A proline in a surface loop is the landmark of this site, offering a rigid, nonpolar ring with no backbone NH to donate a hydrogen bond. It belongs to the target, a HIT domain-containing protein from Methanomicrobiales, and the binder is an antibody Fv. All structures and binding effects here are model predictions, so experiments might show something different.

Target sequence: MLLANDLAYARFDLYPVSPGHLLLIPFRHVASFFEATEAEQAALLSLVHDARRLLDERYAPDGYNIGVNIGAAAGQSVMHLHVHVIPRYVGDMEDPKGGVRGVIPGRRGY

Starting antibody: VH: EVQLVESGGGLVQPGGSLRLSCAASGFTVSKSKMSWVRQAPGKGPEWVANIGNDENITHYVDSVKGRFTISRDNAKNSLYLQMNSLRAEDTAVYYCARSPTPEDKGGYWGQGTLVTVSS VL: DIQMTQSPSSLSASVGDRVTVTCRASEFIFNQLNWYQQKPGKAPKVLIYAASKLDSGVPSRFSGSGSGTDFTLTISSLQPEDFATYYCQQLALIPYTFGQGTKLEIK

Predicted structure:
Amino acid sequence: MLLANDLAYARFDLYPVSPGHLLLIPFRHVASFFEATEAEQAALLSLVHDARRLLDERYAPDGYNIGVNIGAAAGQSVMHLHVHVIPRYVGDMEDPKGGVRGVIPGRRGY
Amino acid sequence: EVQLVESGGGLVQPGGSLRLSCAASGFTVSKSKMSWVRQAPGKGPEWVANIGNDENITHYVDSVKGRFTISRDNAKNSLYLQMNSLRAEDTAVYYCARSPTPEDKGGYWGQGTLVTVSS
Amino acid sequence: DIQMTQSPSSLSASVGDRVTVTCRASEFIFNQLNWYQQKPGKAPKVLIYAASKLDSGVPSRFSGSGSGTDFTLTISSLQPEDFATYYCQQLALIPYTFGQGTKLEIK
Repeated sequence: MLLANDLAYARFDLYPVSPGHLLLIPFRHVASFFEATEAEQAALLSLVHDARRLLDERYAPDGYNIGVNIGAAAGQSVMHLHVHVIPRYVGDMEDPKGGVRGVIPGRRGY
Repeated sequence: EVQLVESGGGLVQPGGSLRLSCAASGFTVSKSKMSWVRQAPGKGPEWVANIGNDENITHYVDSVKGRFTISRDNAKNSLYLQMNSLRAEDTAVYYCARSPTPEDKGGYWGQGTLVTVSS
Repeated sequence: DIQMTQSPSSLSASVGDRVTVTCRASEFIFNQLNWYQQKPGKAPKVLIYAASKLDSGVPSRFSGSGSGTDFTLTISSLQPEDFATYYCQQLALIPYTFGQGTKLEIK
């Protein structure tokens, strides 16, 4: 367990897409961000800031994508809420413009 | 055209101080990740410090922590390295470098400024 | 710290030869690796960034490959001006360490 607070913890993704890819996870088994309590949502957001400080210090990323997959249509495969914190680095992909729009690959660009 | 020009090197006694400057043109220093890299005579390069383009987050190699400070001056479009408590092992050519941007796929290095720490 | 080990430490080759230089990281660094060329008395020059992407103005005879821990710089047809020392540098984890260098001598 890399980081934690009262209601959530962080660990490195077992299958990272970039150096320092983290998952933030509530201790309580809940599948959806929308089913998390207000306190759990606040704990997750607080942990995002803690994760950023750790990642900035260790990896000095050039940017971040933060996101959640909710439901099978959005690619959720484990029915326990995971907030992804994905550090980004110049050159890590050919054309990053669009960012999280890339969840629909052919509609990323604008 | 991107240019980086270092200055401020010279001969200094151990324990002394120097401030290196890097004047940039062709890009905005405040929007770029900037670094100092040094190369001792007959050795390979060694990364020394960087300053990020967001919130001015800084990092240092362990051997210089507490002695060196990287900073920038947006009005002068310049990068600095304040070097205090200098030691003989700090003797090197110091290079200013810019990390790539979304519009420019490569990095840029200046030609360096020599710092000699000797009695 | 991530250690970067280059191989070979030096080599000699003739004009027209295909030359390879390797770089091995002690930890997984994805594609976060640069290659540099340095001639005596000059600043290092970026050849390759992000393991495989050619810097602006670098001749197409240079290429980079690899990901993870094992990386290769290739010069497809060696030219006289390629006499230099070549360095790799990882940019995945601070401090951003360089390899010890490979000195390429033209026969």

H: and L: mark the antibody's heavy and light chains, each numbered sequentially, and unprefixed residues belong to the target. The proline is P19, at the end of the P16–P19 stretch. The site also includes a helical face from R52 to Y59, the adjoining A60 and D62, and a loop from Y89 to E94. Each trial is compared with the parent sequence, the best design up to that point.

## Trial 1: Light-chain loops

What do L:A50I, L:L93S and L:Y96K do together?

Prediction: They greatly impair binding. In CDR-L3, L:K96 gains a hydrogen bond to the Y59 backbone, but the small L:S93 keeps only Y59, whereas leucine also reached R58. L:I50 still touches G91, while L:N31 loses its backbone hydrogen bond there. No single swap can be blamed.

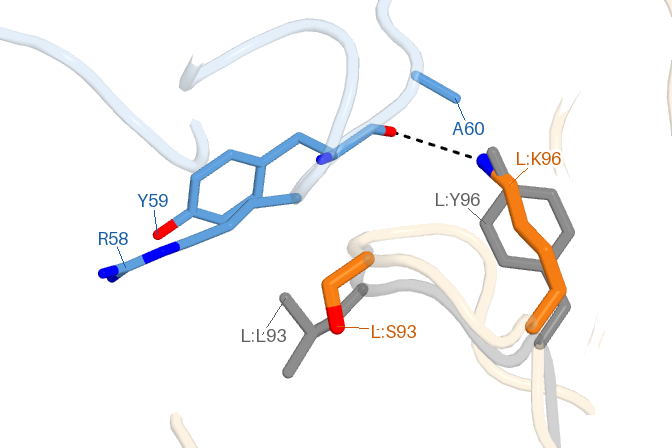
L:L93S and L:Y96K near R58, Y59 and A60, with old side chains gray, new ones orange and target residues blue. Each close-up shows one of several predicted models, with close polar atoms joined by dashes; the description keeps to bonds found in a majority of the models.

## Trial 2: Amide to hydrocarbon

What happens with L:Q32L in CDR-L1?

Prediction: Binding is essentially unchanged. Glutamine rests against Y89, and leucine adds P19. Although both rings suit a nonpolar partner, the extra contact brings no clear benefit, and the parent sequence stays.

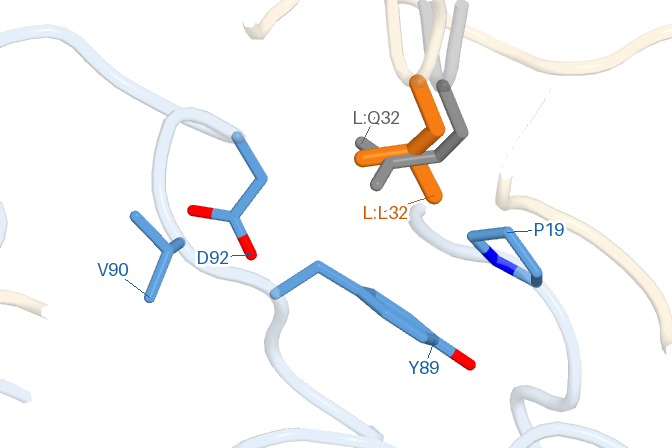
L:Q32L with P19, Y89, V90 and D92.

## Trial 3: A larger ring

How does L:F30W fare?

Prediction: This swap impairs binding. In CDR-L1, phenylalanine lies along P16, V17, S18 and P19. Tryptophan loses V17, and L:K53 slips off G91. The bulkier ring may fit this loop less comfortably.

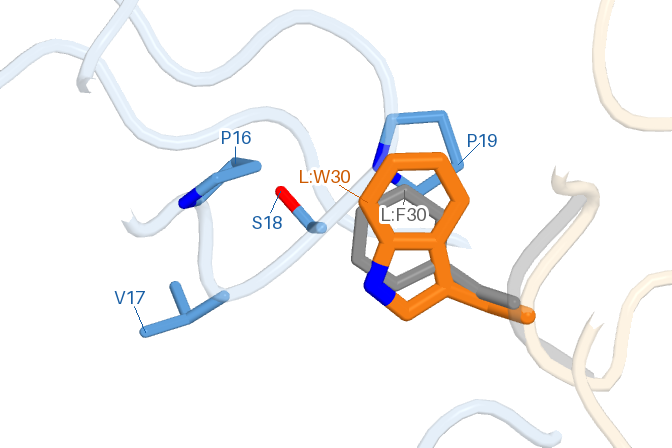
L:F30W beside P16, V17, S18 and P19.

## Trial 4: An acid in CDR-L3

What follows from L:L93D alone?

Prediction: Binding is severely impaired. Leucine lies against R58 and Y59, but with aspartate no reliable bound arrangement emerges, so new contacts cannot be described. An acid might seem a natural partner for arginine, yet this spot probably needs nonpolar surface.

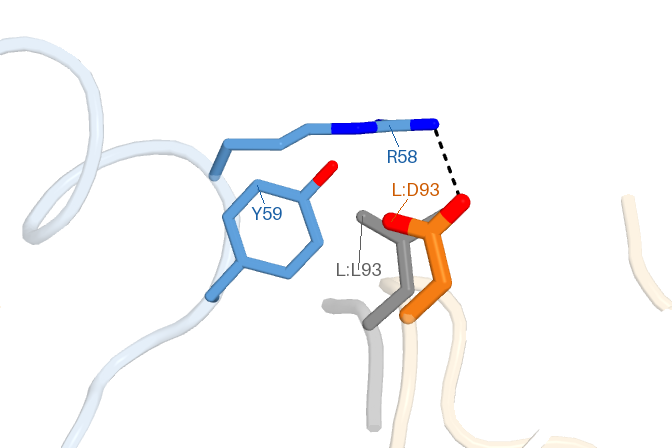
L:L93D with R58 and Y59.

## Trial 5: Both chains

What if H:D54R, H:I57L and L:Q32L are combined?

Prediction: The combination improves binding and becomes the parent sequence. In CDR-H2, H:D54 formed a salt bridge with R52. H:R54 instead hydrogen-bonds to the D62 backbone, despite bringing a like charge near R52. H:L57 keeps isoleucine's contact with D56, and L:L32 again adds P19. Since L:Q32L alone was neutral, the heavy-chain swaps probably contribute, but their effects cannot be separated.

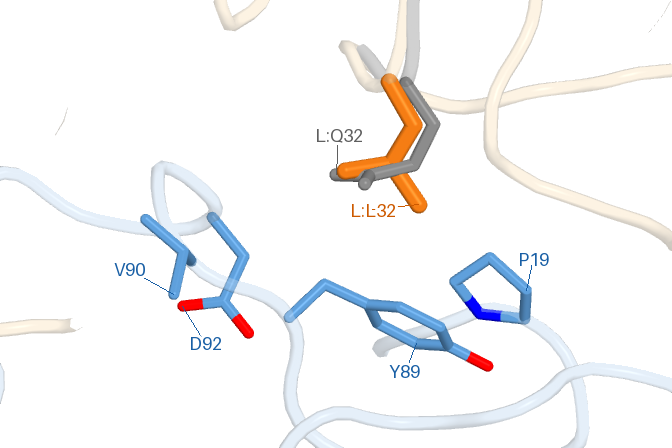
L:Q32L amid P19, Y89, V90 and D92.

## Trial 6: Tyrosine to tryptophan

What does L:Y96W do in CDR-L3?

Prediction: Binding improves, and the swap is carried forward. Tyrosine only grazes Y59 and A60, whereas tryptophan settles against A60. L:I94 gains contact with R58 as H:H59 lets go of A60. The larger ring plausibly fills space that tyrosine left open.

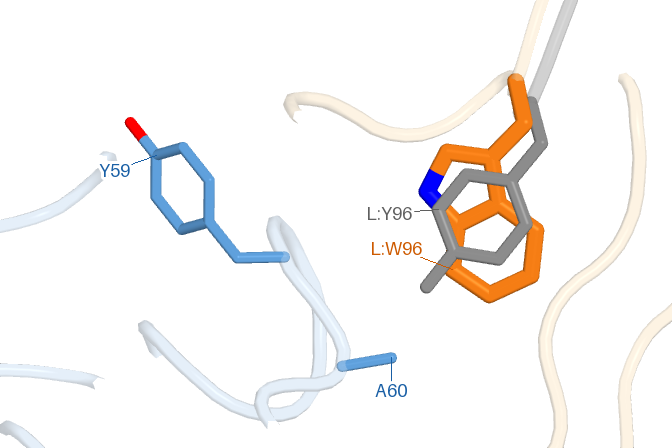
L:Y96W next to Y59 and A60.

## Trial 7: Adding a side chain

How does binding respond to H:G52M in CDR-H2?

Prediction: It hardly changes, so glycine stays. Methionine reaches A60 and D62 where glycine had no lasting contact. H:R54 gains a hydrogen bond to the P61 backbone and H:H59 regains A60, but H:K33 loses its hydrogen bond to the A60 backbone. These changes may cancel.

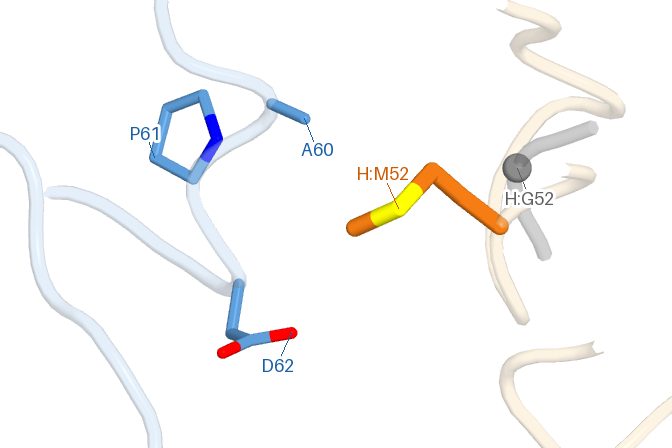
H:G52M with A60, P61 and D62.

## Trial 8: Aromatic to aliphatic

What comes of L:F30L?

Prediction: Leucine improves binding and joins the parent sequence. It keeps S18 and P19 while giving up P16 and V17, and nearby L:F28 now lies against P16, S18 and P19. A smaller residue here seems to make room for its neighbour's ring, which also fits the poorer result with tryptophan.

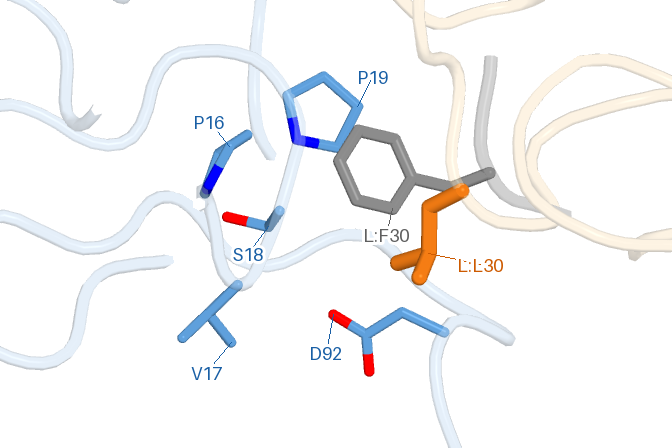
L:F30L near the P16–P19 stretch and D92.

## Trial 9: A ring beside rings

What is the effect of L:L32Y?

Prediction: It sharply impairs binding. Tyrosine touches P19 and Y89 just as leucine does, but H:P100 and H:K105 in CDR-H3 lose V90, and L:F28 loses S18. The added bulk may push these surfaces apart.

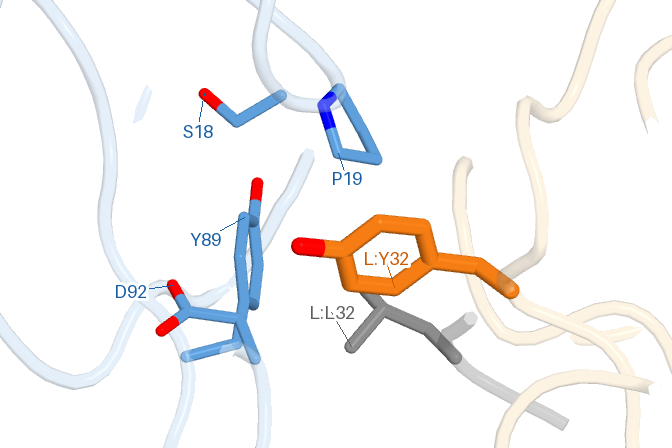
L:L32Y among S18, P19, Y89 and D92.

## Trial 10: Three loops

How do H:P102N, L:L30I and L:I94T work together?

Prediction: Binding is heavily impaired. H:N102 only brushes V90, which proline packed against. L:T94 adds a hydrogen bond to the R58 backbone but loses isoleucine's packing. L:I30 retains S18 and P19, yet L:F28 loses both. Lost nonpolar contact is a plausible cause, though the swaps are not tested separately.

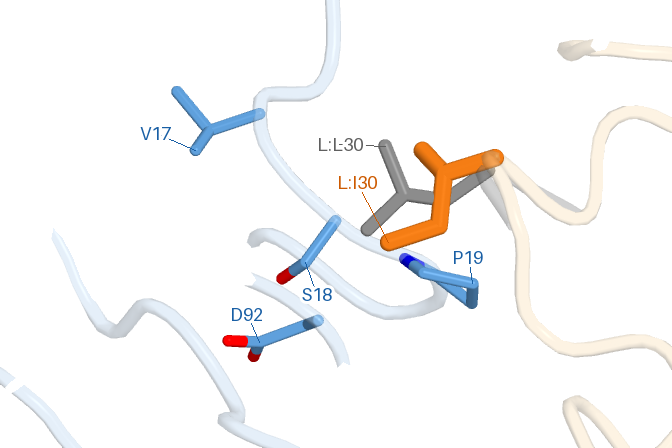
L:L30I with V17, S18, P19 and D92.

## Trial 11: Polar groups

What about L:F28Y, L:I29T and L:L93D?

Prediction: This set impairs binding markedly. L:Y28 merely skims P16 and V17, giving up phenylalanine's hold on the loop. L:T29, like isoleucine, scarcely reaches P19, and L:D93 keeps Y59 but loses R58. The aspartate was harmful alone in an earlier parent sequence, so it may explain much of this.

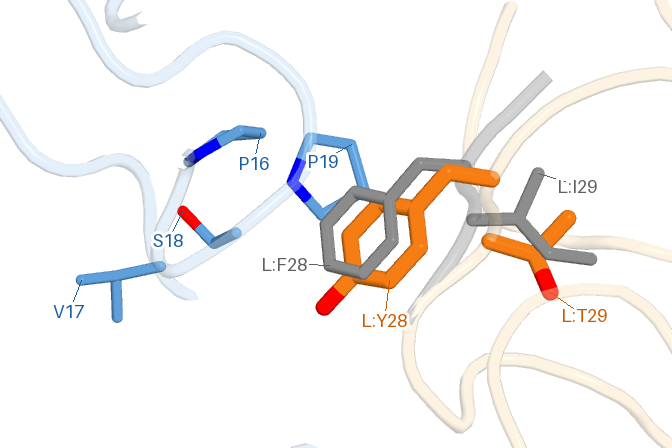
L:F28Y and L:I29T along P16, V17, S18 and P19.

## Trial 12: Lysine to tryptophan

Where does H:K33W in CDR-H1 lead?

Prediction: It leads to impaired binding. Lysine forms a salt bridge with D62 and a hydrogen bond to the A60 backbone. Tryptophan hydrogen-bonds to D62 and packs against A60, which L:W96 no longer touches. Losing the charge pair and displacing that ring could both be costly.

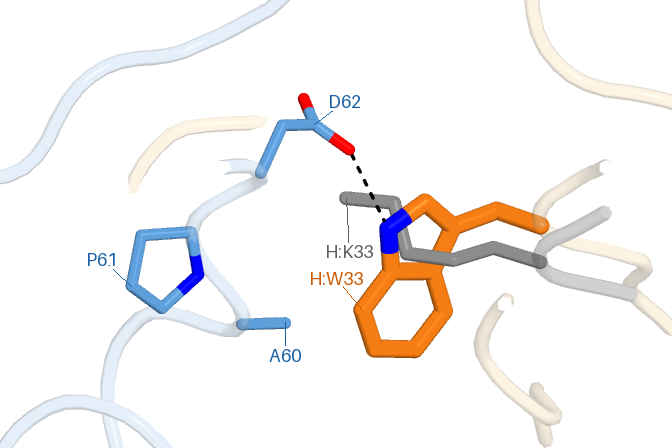
H:K33W beside A60, P61 and D62.

## Trial 13: CDR-H2 and CDR-L1

What results from H:L57F, L:I29Q and L:L32P?

Prediction: Together they strongly impair binding. H:F57 extends leucine's contact from D56 to E57, but L:Q29 loses a faint touch on P19, L:P32 loses Y89, and L:F28 leaves the target loop. Proline may distort CDR-L1, though its role is not isolated.

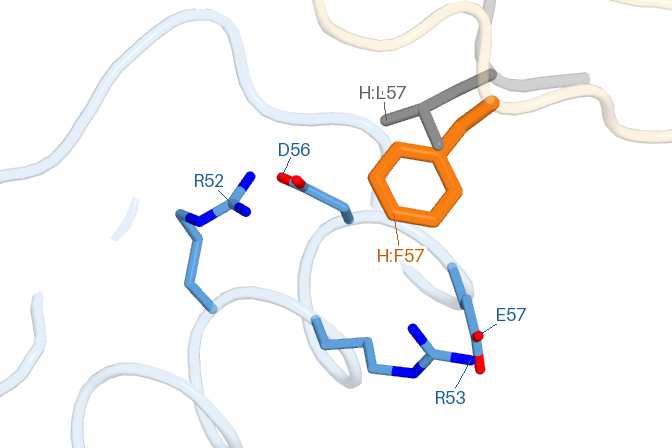
H:L57F with R52, R53, D56 and E57.

## Trial 14: Proline, glycine and leucine

How do H:T101P, L:F28G and L:I94L fare?

Prediction: Binding is impaired. L:G28 has no ring to cover P16, S18 and P19. H:P101 remains as marginal to V90 as threonine was, while H:P100 and H:K105 lose it. L:L94 preserves both the packing and the backbone hydrogen bond with R58, so the other swaps are likelier causes.

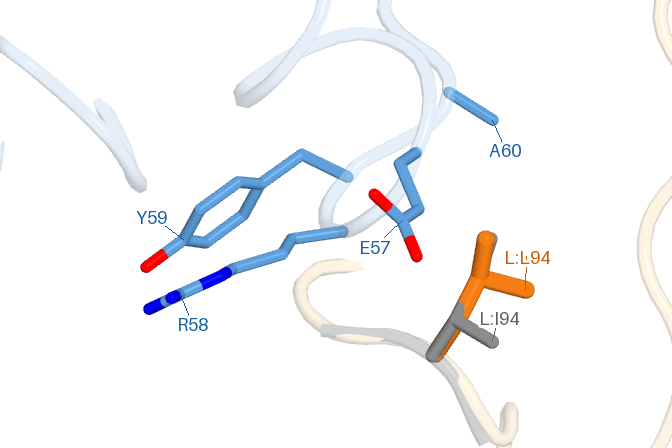
L:I94L near E57, R58, Y59 and A60.

## Trial 15: Adding a hydroxyl

What does L:A50S change in CDR-L2?

Prediction: Binding stays about level, and alanine is retained. Both residues sit against G91, suggesting that a small side chain serves here with or without a hydroxyl.

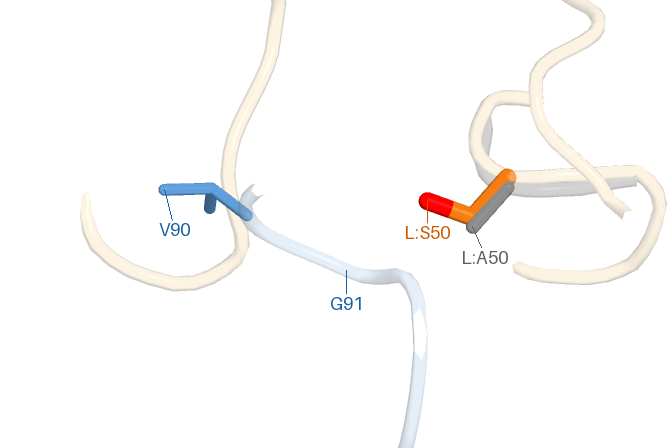
L:A50S beside V90 and G91.

## Trial 16: Leucine to serine

What happens with L:L32S?

Prediction: Serine impairs binding. It hardly reaches leucine's partners P19 and Y89, while H:K105 loses V90 and L:F28 trades P19 for V17. With glutamine comparable to leucine and tyrosine much poorer, this position appears to favor medium size.

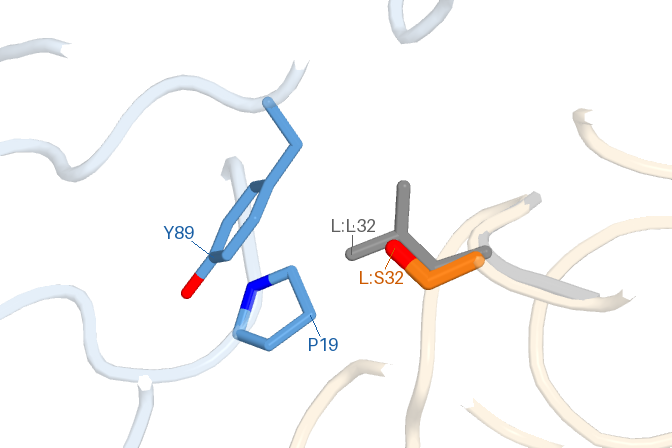
L:L32S with P19 and Y89.

## Trial 17: Larger side chains

What do H:T101L, L:I29Y and L:A92F do?

Prediction: They drastically impair binding. In the parent sequence, L:A92 sits against P19, while L:I29 and H:T101 only graze P19 and V90, respectively. The variant has no dependable bound structure, so crowding is possible but contacts cannot show the cause.

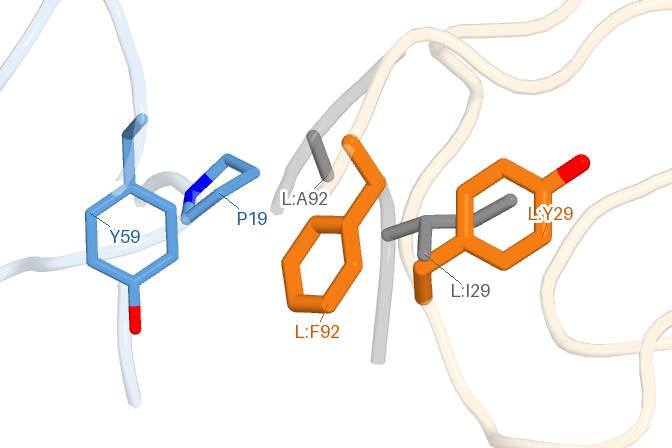
L:A92F and L:I29Y with P19 and Y59.

## What the target favors

The best design comes from trial 8 and carries H:D54R, H:I57L, L:F30L, L:Q32L and L:Y96W. It is predicted to bind much better than the starting antibody, with a confidently modelled interface.

Final antibody: VH: EVQLVESGGGLVQPGGSLRLSCAASGFTVSKSKMSWVRQAPGKGPEWVANIGNRENLTHYVDSVKGRFTISRDNAKNSLYLQMNSLRAEDTAVYYCARSPTPEDKGGYWGQGTLVTVSS VL: DIQMTQSPSSLSASVGDRVTVTCRASEFILNLLNWYQQKPGKAPKVLIYAASKLDSGVPSRFSGSGSGTDFTLTISSLQPEDFATYYCQQLALIPWTFGQGTKLEIK

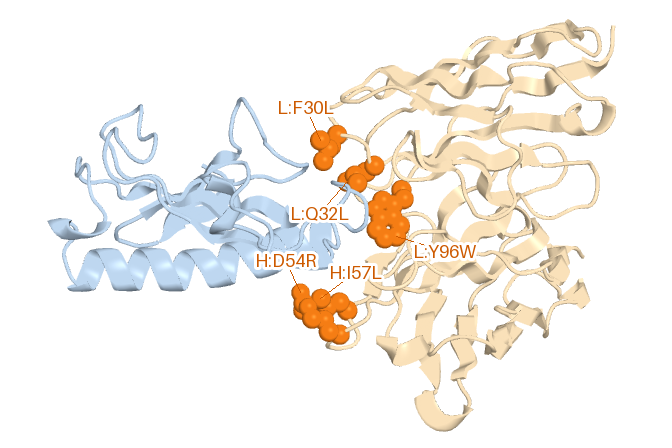
The final complex, with the target pale blue, the binder pale orange and side chains that differ from the start as orange spheres.

Around P19, the predictions favor nonpolar side chains sized to fit together: phenylalanine at L:28, leucine at L:30 and a medium residue at L:32, alongside the small L:A92. On the Y89 loop, H:P100, H:P102 and H:K105 cover V90, L:N31 hydrogen-bonds to the G91 backbone, and either alanine or serine serves at L:50.

Near the helix, they favor leucine at L:93 against R58 and Y59, tryptophan at L:96 against A60, and a positive lysine at H:33 for D62. L:I94 and H:H59 add hydrogen bonds to the target backbone. H:L57 rests on D56, and H:R54 forms a salt bridge with D56 in the final model, although neither swap is tested alone.

The predictions argue against an acid at L:93, tryptophan at L:30 or H:33, and tyrosine or serine at L:32. They also discourage judging a swap by its own contacts alone, since a residue can keep its partners while its neighbours lose theirs.